Reshaping an antibody against a YCII-related domain

The target is a YCII-related domain-containing protein from Actinomycetota, possibly just one domain of it. The binder is an antibody Fv. Every structure and binding effect here is computed, not measured.

Target: MRWSVGFVAEGDPATDAVVTMDEVVELADAVAPLNGIATGGNSTRYGAQIVVEAETREEAIARGRAQFDAAVVKAGLPGYPVVREEAISEFEDMMGEP

Starting design: VH: QVQLQESGPGLVKPSETLSLTCTVSGGSISSSGISWGWIRQPPGKGLEWIGSIDYSGSTNYNPSLKSRVTISVDTSKNQFSLKMNSMTAADTAVYYCARLRFRKFLALPGFSSYSAGYWGQGTLVTVSS VL: QSALTQPPSVSGAPGQRVAISCTGSSANGLVYSFVHWYQQLPRTAPKLLIYGNYKRPSGVPDRFSGSQSGTSASLVITGLQPEDEADYFCQSFDPSLNAIVFGTGTKVTVL

Modelled complex:
């Protein structure tokens, strides 16, 4: 079963470096093979949505988190704490078809 | 099956107001997660989004057109409408109504999405000097 | 008003592969939003072909595929057929303008 899984990481705006739009582009490129997109930047915040294969929501989040963390490293982004996660199955997603 | 149909005059004089209505059948106009949009296409050219209205009556307009566009909904008739003031020859186009599916993910603005899954057949509006 | 840039035309023989690019800018969050694709056959309304970068609505053949990388999105048609001759538009959402934005359009010609 396919899942859309997403994560937002956020640093402390008082002490951590601002994430640039170029860094978000690097994250977008790192998640593109995972059918993913990235957003954030001009702040201490970045996020991505990716597609994973899993049988349960919990498995999807766990697999997605591992792939997200690897993409963050590949993009050269600071490893800020993940503050938000969301997962939606392809069946839940199809209920809201365009 | 949801269907959309535009209605209104095909000829408008310069400086006058265009008024179009889109009738929705096979589904309710008051559906959550749905917005109703107007999109136009000058002959032989590309698509331009004019604006949208959601089930709560909240509107969103193309910034380049916002000063002269009003979109409204009439839930009792299952219709939504476009008014566009001060028409010129540059406004000659096929006008489409569309059903837009809104999706938001992770509460981030960059993960907002609108997709137009249903379109009317379009109506040509000519602005004749 | 901003627009996503597409090539004006592409062509291929039946059975071939064609690709259509859809490009924004890195300063525009538009490129990092979901991209949708529409097919417009002559004298008809646009039809949703791909949504959410890669998803196909019911009835769209799997020879149509979509992807996104960096500031660019791509629609690929494999096994090109005569009925694929049409205009193709990408579309996304620009959060900075709170606006739906269409691409400039690409005419696909089947030789």
């Amino acid at each position: 079963m396919r899942w859309s899984v997403g994560f937002v990481a956020e640093g402390d705006p008082a002490t951590d470096a601002v994430v640039t739009m170029d860094e978000v582009v690097e994250l977008a490129d790192a998640v593109a093979p995972l059918n993913g997109i990235a957003t954030g930047g001009n702040s201490t915040r970045y996020g991505a949505q990716i597609v994973v294969e899993a049988e349960t929501r919990e498995e999807a989040i766990a697999r997605g988190r591992a792939q997200f963390d690897a993409a963050v490293v590949k993009a050269g982004l600071p490893g800020y704490p993940v503050v938000r996660e969301e997962a939606i199955s392809e069946f839940e997603d199809m209920m809201g078809e365009p | 099956q949801v269907q959309l149909q535009e209605s209104g005059p095909g000829l408008v004089k310069p400086s006058e107001t265009l008024s179009l209505t889109c009738t929705v059948s096979g589904g309710s106009i008051s559906s959550s997660g749905i917005s109703w949009g107007w999109i136009r296409q000058p002959p032989g050219k590309g698509l331009e989004w004019i604006g949208s209205i959601d089930y709560s009556g909240s509107t969103n307009y193309n910034p380049s057109l916002k000063s002269r566009v009003t979109i409204s909904v009439d839930t009792s008739k299952n219709q939504f409408s476009l008014k566009m003031n001060s028409m010129t020859a540059a406004d000659t186009a096929v006008y489409y109504c569309a059903r837009l599916r809104f999706r938001k993910f992770l509460a981030l603005p960059g993960f907002s999405s609108y997709s137009a899954g249903y379109w009317g057949q379009g109506t040509l509006v000519t602005v004749s000097s | 008003q901003s627009a996503l840039t597409q090539p004006p035309s592409v062509s291929g023989a039946p059975g071939q592969r064609v690709a259509i690019s859809c490009t924004g800018s890195s300063a525009n969050g538009l490129v990092y939003s979901f991209v949708h694709w529409y097919q417009q056959l002559p004298r008809t309304a646009p039809k949703l072909l791909i949504y959410g970068n890669y998803k196909r609505p019911s009835g769209v053949p799997d020879r149509f595929s979509g992807s996104q990388s960096g500031t660019s999105a791509s629609l690929v048609i494999t096994g090109l057929q005569p009925e694929d001759e049409a205009d193709y538009f990408c579309q996304s959402f620009d959060p900075s303008l709170n606006a739906i934005v269409f691409g400039t359009g690409t005419k696909v010609t089947v030789l």

Heavy and light chain residues carry the prefixes H: and L:, and target residues have none. Numbering runs sequentially along each chain.

The starting design lays CDR-H3 across the target's strands, with H:F105, H:L106, H:L108 and H:F111 covering residues such as G6, V8, T39 and Q49. H:R99, H:R101 and H:R103 hydrogen-bond to the backbone of the target's tail, D93 to P98. The light chain touches the tail too, along with M21, D29 and I37. Each step mutates the working design, the best one so far.

Problem: How is predicted binding affected by H:A107I/L:Y32N/L:Y51I/L:K55N? H:A107 grazes R84, L:Y32 rests on M21, framework residue L:Y51 lies against P98, and L:K55 forms a salt bridge with D93.

Solution: Positively, and this becomes the working design. The pose shifts, and H:I107 packs against G6, V8, T39, A48 and Q49. L:N55 hydrogen-bonds to R2 and touches M95, while L:N32 and L:I51 make little or no contact. Isoleucine plausibly fills space that alanine could not, though its contribution isn't isolated.

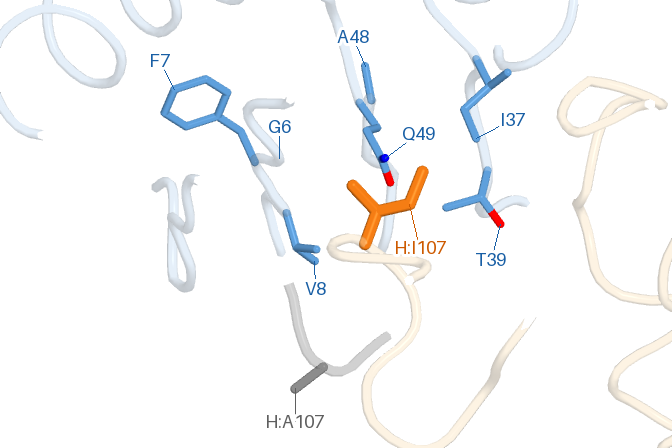
H:A107I near G6, V8, T39 and Q49, with the old binder laid onto the new pose; the old side chain is gray, the new one orange and the target blue. Here and below, any dashes link polar atoms that lie close in one sampled model; the discussion ignores those that don't recur across predictions.

Problem: Does H:F105H/H:I107Y/L:S33G/L:N53E make the modelled association less stable? H:F105 rests on I37, which L:S33 and L:N53 only brush, and H:I107 sits on the strands.

Solution: Yes, much less stable, so the variant is dropped. No reliable pose emerges, leaving no contacts to interpret. Tyrosine may be too bulky where isoleucine fits.

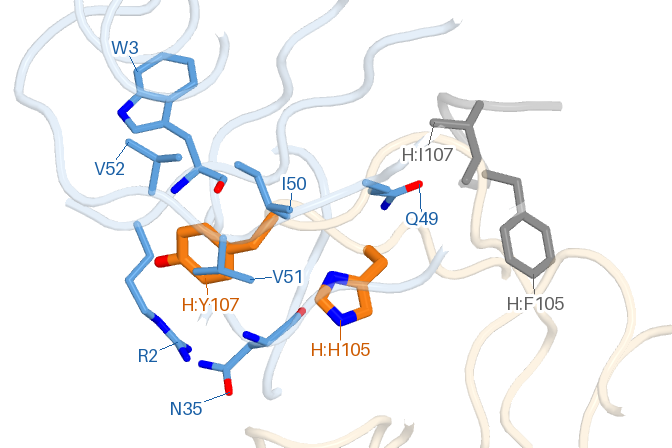
H:I107Y and H:F105H on the earlier design's pose, with N35, Q49, I50 and V51.

Problem: Is predicted binding preserved in H:R103I/L:P57Y? H:R103 hydrogen-bonds to the backbone of M94 and E97, and L:P57 in CDR-L2 grazes G96.

Solution: No, it's greatly reduced, and the working design stands. The pose is again uncertain. An isoleucine side chain cannot make arginine's hydrogen bonds, although the new tyrosine could also be responsible.

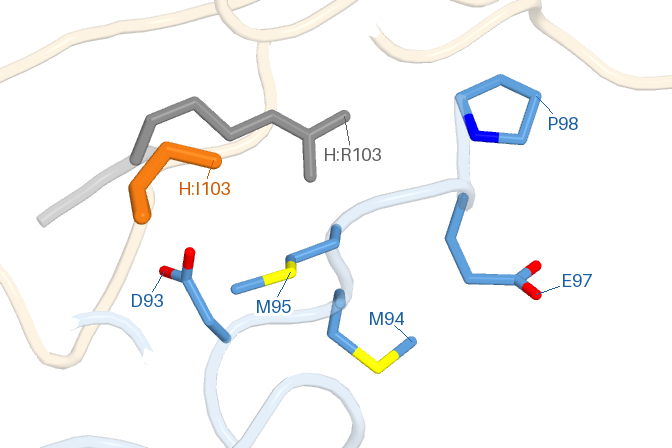
H:R103I on the earlier design's pose, with D93, M94, M95, E97 and P98.

Problem: In which direction does L:F34L/L:P57V push predicted binding? L:F34 in CDR-L1 leans on I37, and L:P57 skims G96.

Solution: Sharply upward, and both mutations are kept. L:V57 packs against P98, while L:L34 only brushes I37. L:N53 now meets I37, H:K104 pairs with E86, and H:R103 bonds to the D93 backbone, though H:R101 lets go of P98. Valine's nonpolar contact with the tail may help, as may the room left by the smaller leucine.

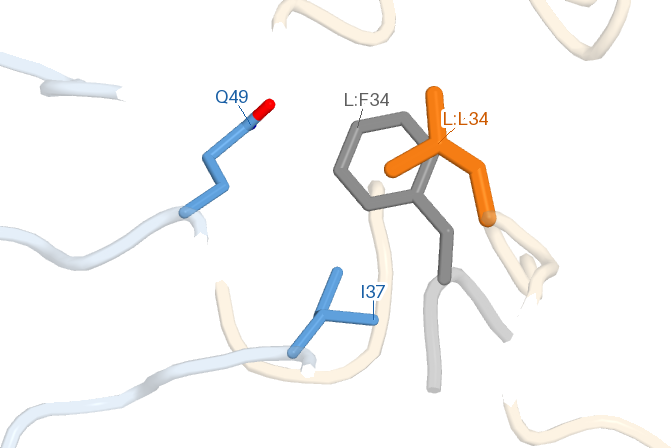
L:F34L beside I37 and Q49.

Problem: Is H:R101L/H:K104R/H:L108S/L:N55M predicted to help, hurt or be neutral? H:R101 touches M94, H:K104 has its salt bridge with E86, H:L108 grazes T39 and R84, and L:N55 touches M95.

Solution: It hurts and is set aside. The pose shifts: H:L101 meets G96 and E97, H:S108 meets T39, and L:M55 meets D93 and M94. H:R104 has no steady partner. H:R103 trades its backbone bonds to M94 and E97 for salt bridges with D93 and E97, perhaps a poorer way to hold the tail.

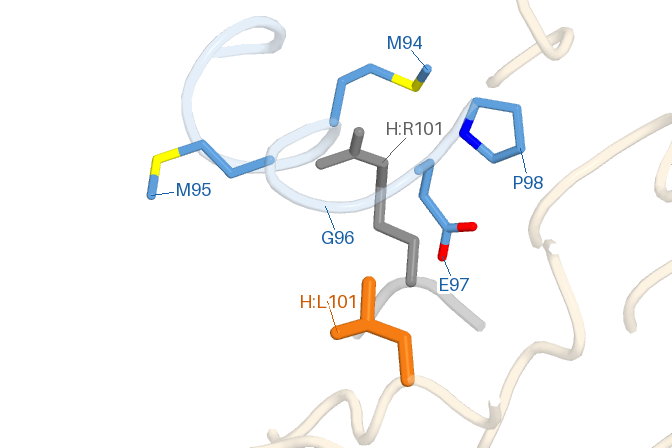
H:R101L alongside the tail from M94 to P98.

Problem: What happens to computed binding with H:R103W/H:L108D/L:I51Q/L:N55Y? H:R103 bonds to the tail's backbone, H:L108 skims T39 and R84, L:I51 skims G96 and E97, and L:N55 rests on M95.

Solution: It weakens, and nothing is kept. L:Q51 and H:R101 gain bonds to the tail's backbone, and L:Y55 bonds to S4. But H:W103 scarcely reaches D93, H:D108 has no steady contact, H:L106 loses G6 and R84, and the E86 salt bridge goes. The new bonds apparently cannot repay these losses.

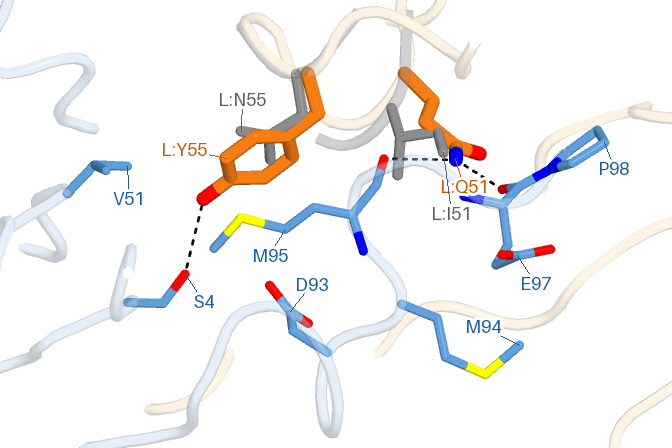
L:N55Y and L:I51Q with S4, V51, M95 and E97.

Problem: Is the complex predicted to be less stable with H:F111Y/L:I51Y? H:F111 now has no steady contact, and L:I51 lightly touches G96 and E97.

Solution: Yes, far less stable, so both are discarded. H:Y111 hydrogen-bonds to T39, and the restored L:Y51 to the backbone of M95 and G96. Meanwhile H:R103 loses its bonds to D93 and M94, and H:K104 loses E86. The tyrosines may make their contacts by disturbing more useful ones.

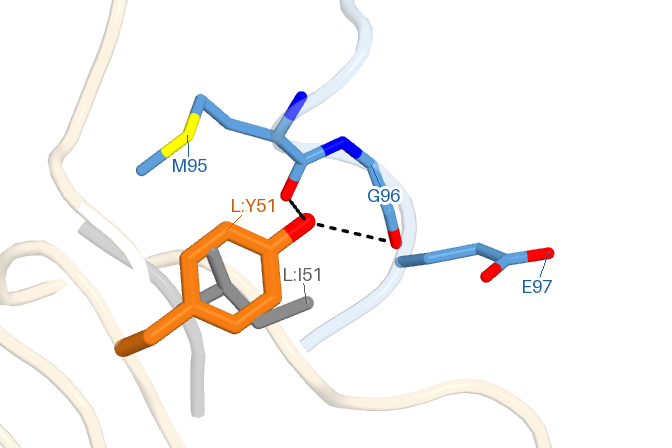
L:I51Y beside M95, G96 and E97.

Problem: Does H:F102R/H:F105I/L:S33K/L:P95L preserve predicted binding? H:F105 packs against I37 and Q49, and L:S33 brushes I37. Neither H:F102 nor L:P95, in CDR-L3, has a steady contact.

Solution: It's preserved and improved, giving a new working design. H:I105 only grazes I37 and Q49, L:K33 grazes I37, and the other two still make no lasting contact. The contacts don't explain this gain.

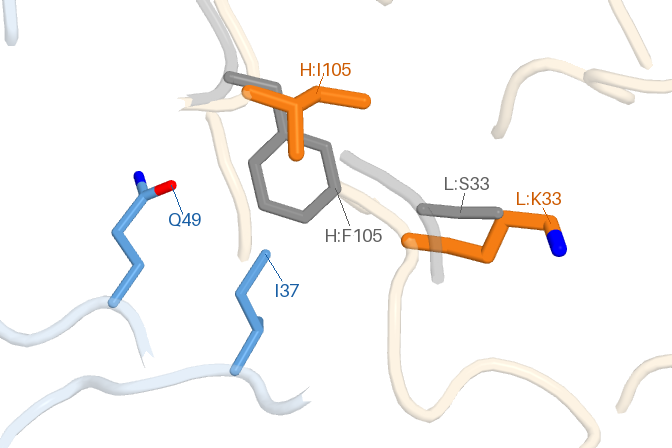
H:F105I and L:S33K near I37 and Q49.

Problem: Which way does H:L108Y/H:P109T/H:Y118R/L:R56H move modelled binding? H:L108 now rests on T39, H:P109 on R84 and H:Y118 on P98, while L:R56 skims G96.

Solution: Downward, so the working design stays. H:Y108 and H:T109 hydrogen-bond to T39 and R84 respectively, and L:H56 still skims G96, but H:R118 hardly reaches P98. Losing the aromatic ring against P98, or proline's stiffening of CDR-H3, may outweigh the added bonds.

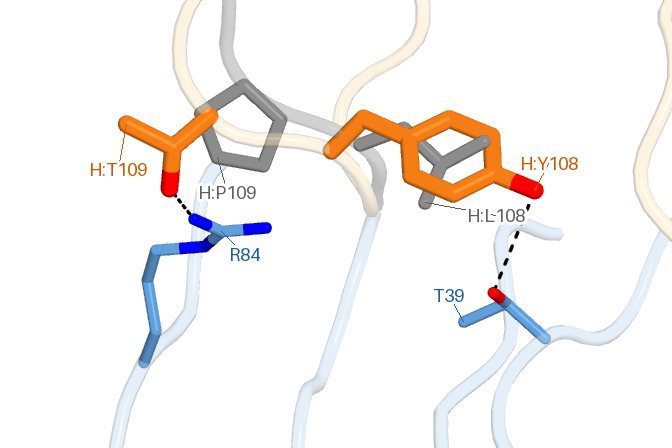
H:L108Y and H:P109T with T39 and R84.

Problem: How would the prediction rate H:R101V/H:I105N/H:P109A/L:S58G: helpful, harmful or neutral? H:R101 touches M94, H:I105 grazes I37 and Q49, H:P109 touches R84, and L:S58 hydrogen-bonds to the G96 backbone.

Solution: Very harmful, and it is dropped. H:V101 moves to E97, H:N105 remains marginal, H:A109 loses R84, and L:G58 loses the bonds to G96. H:R103 also releases M94 and E97. Other residues pick up bonds to the tail, but its rearrangement seems costly.

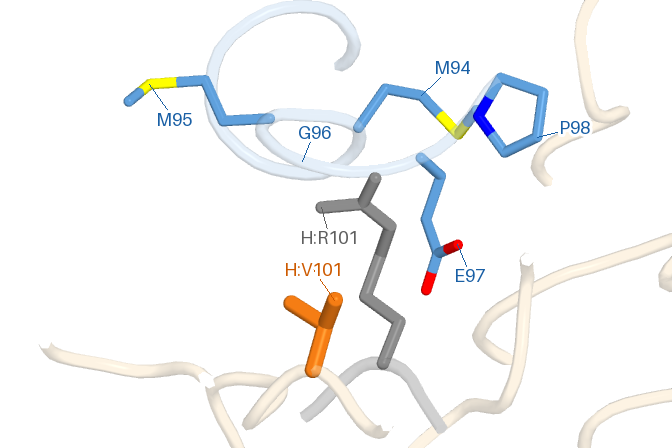
H:R101V with M94, M95, G96, E97 and P98.

Problem: How does predicted binding respond to H:R101F/H:I105S/H:P109W/L:S58T? These are the same positions, facing M94, I37 and Q49, R84, and G96 respectively.

Solution: Very negatively, and none is carried forward. H:F101 lies against G96, H:S105 has no steady contact, and H:W109 spreads over V8, R45 and R84. L:T58 fails to keep the G96 bonds despite its hydroxyl. Serine's small size and hydroxyl may both matter here, though the accompanying mutations blur the picture.

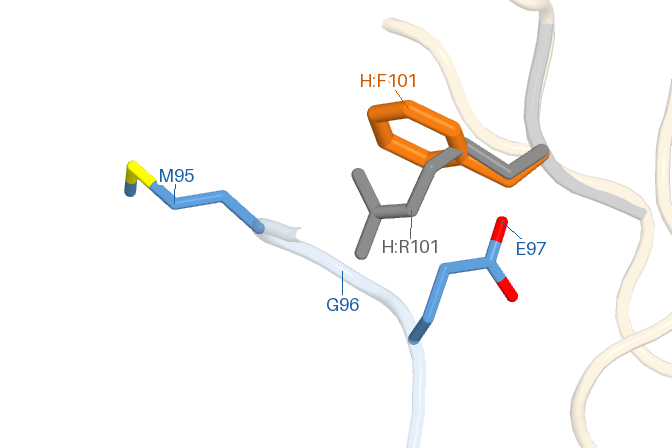
H:R101F near M95, G96 and E97, with the old binder laid onto the new pose.

Problem: Does H:S58R/L:N32E/L:K33S/L:N55K destabilize the computed complex? H:S58 in CDR-H2 has no steady contact, L:N32 now rests on T39, L:K33 brushes I37, and L:N55 touches M95.

Solution: No, stability is about the same, and the working design is retained. H:R58 and L:S33 change little in their contacts. L:E32 hydrogen-bonds to T39 and, through its backbone, to A38. However, L:K55 puts a positive charge near R2, and L:Y54 and L:S58 lose bonds to G36 and G96. Gains and losses may cancel.

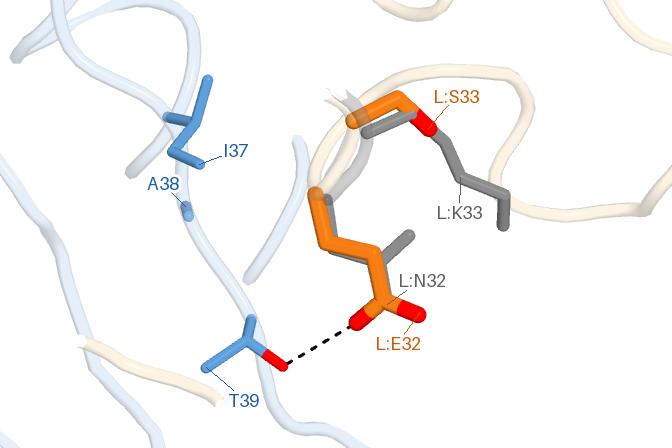
L:N32E and L:K33S beside I37, A38 and T39.

Problem: Is predicted binding maintained in L:N32R/L:Y54F? L:N32 lies against T39, while L:Y54 in CDR-L2 covers N35 and G36 and hydrogen-bonds to the G36 backbone.

Solution: No, it's reduced, and the pair is rejected. L:R32 leaves T39 and only grazes I37 and A38. L:F54 keeps the packing but, lacking a hydroxyl, loses the bond. Either loss could account for the decline.

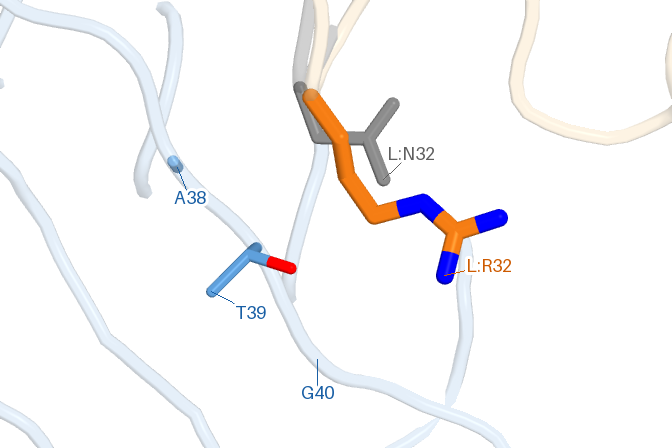
L:N32R near A38, T39 and G40.

Problem: In which direction is H:I107Y/H:G117L/L:N53L/L:N55F expected to push binding? H:I107 nestles among G6, V8, I37 to T39, A48 and Q49. H:G117 skims P98, L:N53 skims I37, and L:N55 touches M95.

Solution: Steeply downward, so nothing changes in the working design. The pose shifts, and H:Y107 retains only V8 and T39. L:L53 meets G36, I37 and Q49, L:F55 moves to R2 and E90, and H:L117 grazes E97. H:R103 loses its bonds to M94 and E97. Both variants with H:Y107 fare badly, suggesting the ring doesn't fit.

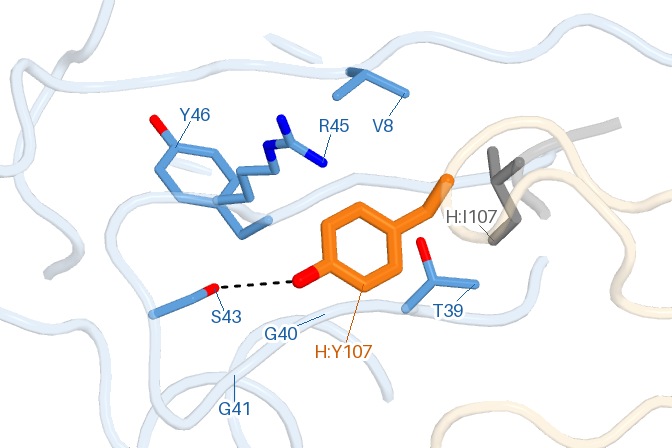
H:I107Y with V8, T39, G40 and R45.

Problem: Does H:L108R/L:Y54L help, hurt or leave predicted binding unchanged? H:L108 rests on T39, and L:Y54 covers N35 and bonds to G36.

Solution: It hurts badly and is not kept. H:R108 hardly touches T39, and L:L54 contacts N35 and V51 but loses G36. L:N55 regains a bond to R2. Leucine offers neither tyrosine's ring nor its hydroxyl, and arginine may be unwelcome near R84.

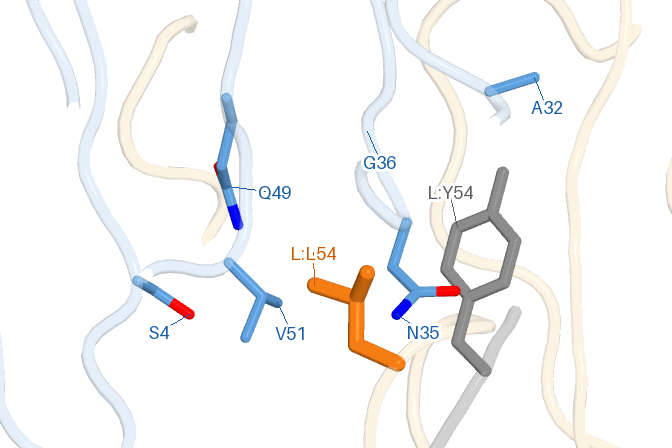
L:Y54L with N35, G36 and V51.

The best design overall comes from step eight and is predicted to bind far better than the start, in a confidently modelled pose. It carries H:F102R/H:F105I/H:A107I and L:Y32N/L:S33K/L:F34L/L:Y51I/L:K55N/L:P57V/L:P95L.

Final design: VH: QVQLQESGPGLVKPSETLSLTCTVSGGSISSSGISWGWIRQPPGKGLEWIGSIDYSGSTNYNPSLKSRVTISVDTSKNQFSLKMNSMTAADTAVYYCARLRRRKILILPGFSSYSAGYWGQGTLVTVSS VL: QSALTQPPSVSGAPGQRVAISCTGSSANGLVNKLVHWYQQLPRTAPKLLIIGNYNRVSGVPDRFSGSQSGTSASLVITGLQPEDEADYFCQSFDLSLNAIVFGTGTKVTVL

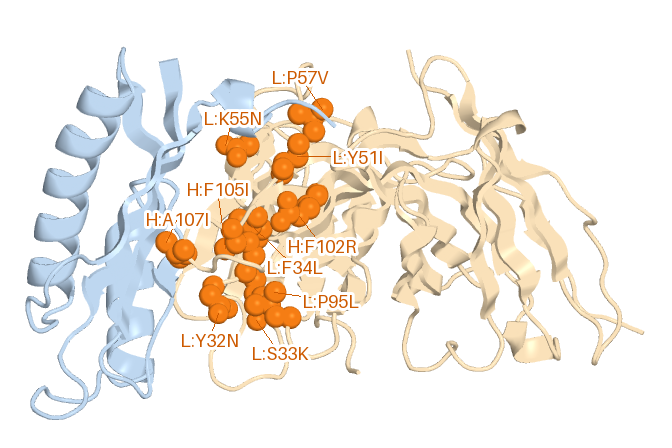
The final complex, with the target pale blue, the binder pale orange and side chains that differ from the start as orange spheres.

So what does this target want? Since mutations always came in groups, each preference is an inference. On the strands, the predictions favor aliphatic side chains: H:L106 over S4 to G6, Q49, E86 and I88, H:I107 between V8, T39 and Q49, and H:L108 on T39, with H:P109 against R84. Along the tail, they favor arginine at H:101 and H:103, with H:R99, H:R103 and L:S58 bonding to the backbone, and H:Y118, L:L48 and L:V57 packing around P98. Beside N35 and G36, they favor L:Y54 with its hydroxyl intact.

The predictions disfavor tyrosine at H:107, polar or charged replacements at H:105 and H:108, and hydrophobic substitutes for H:R101 or H:R103. They also caution against chasing new hydrogen bonds at the expense of the existing hold on the strands and tail.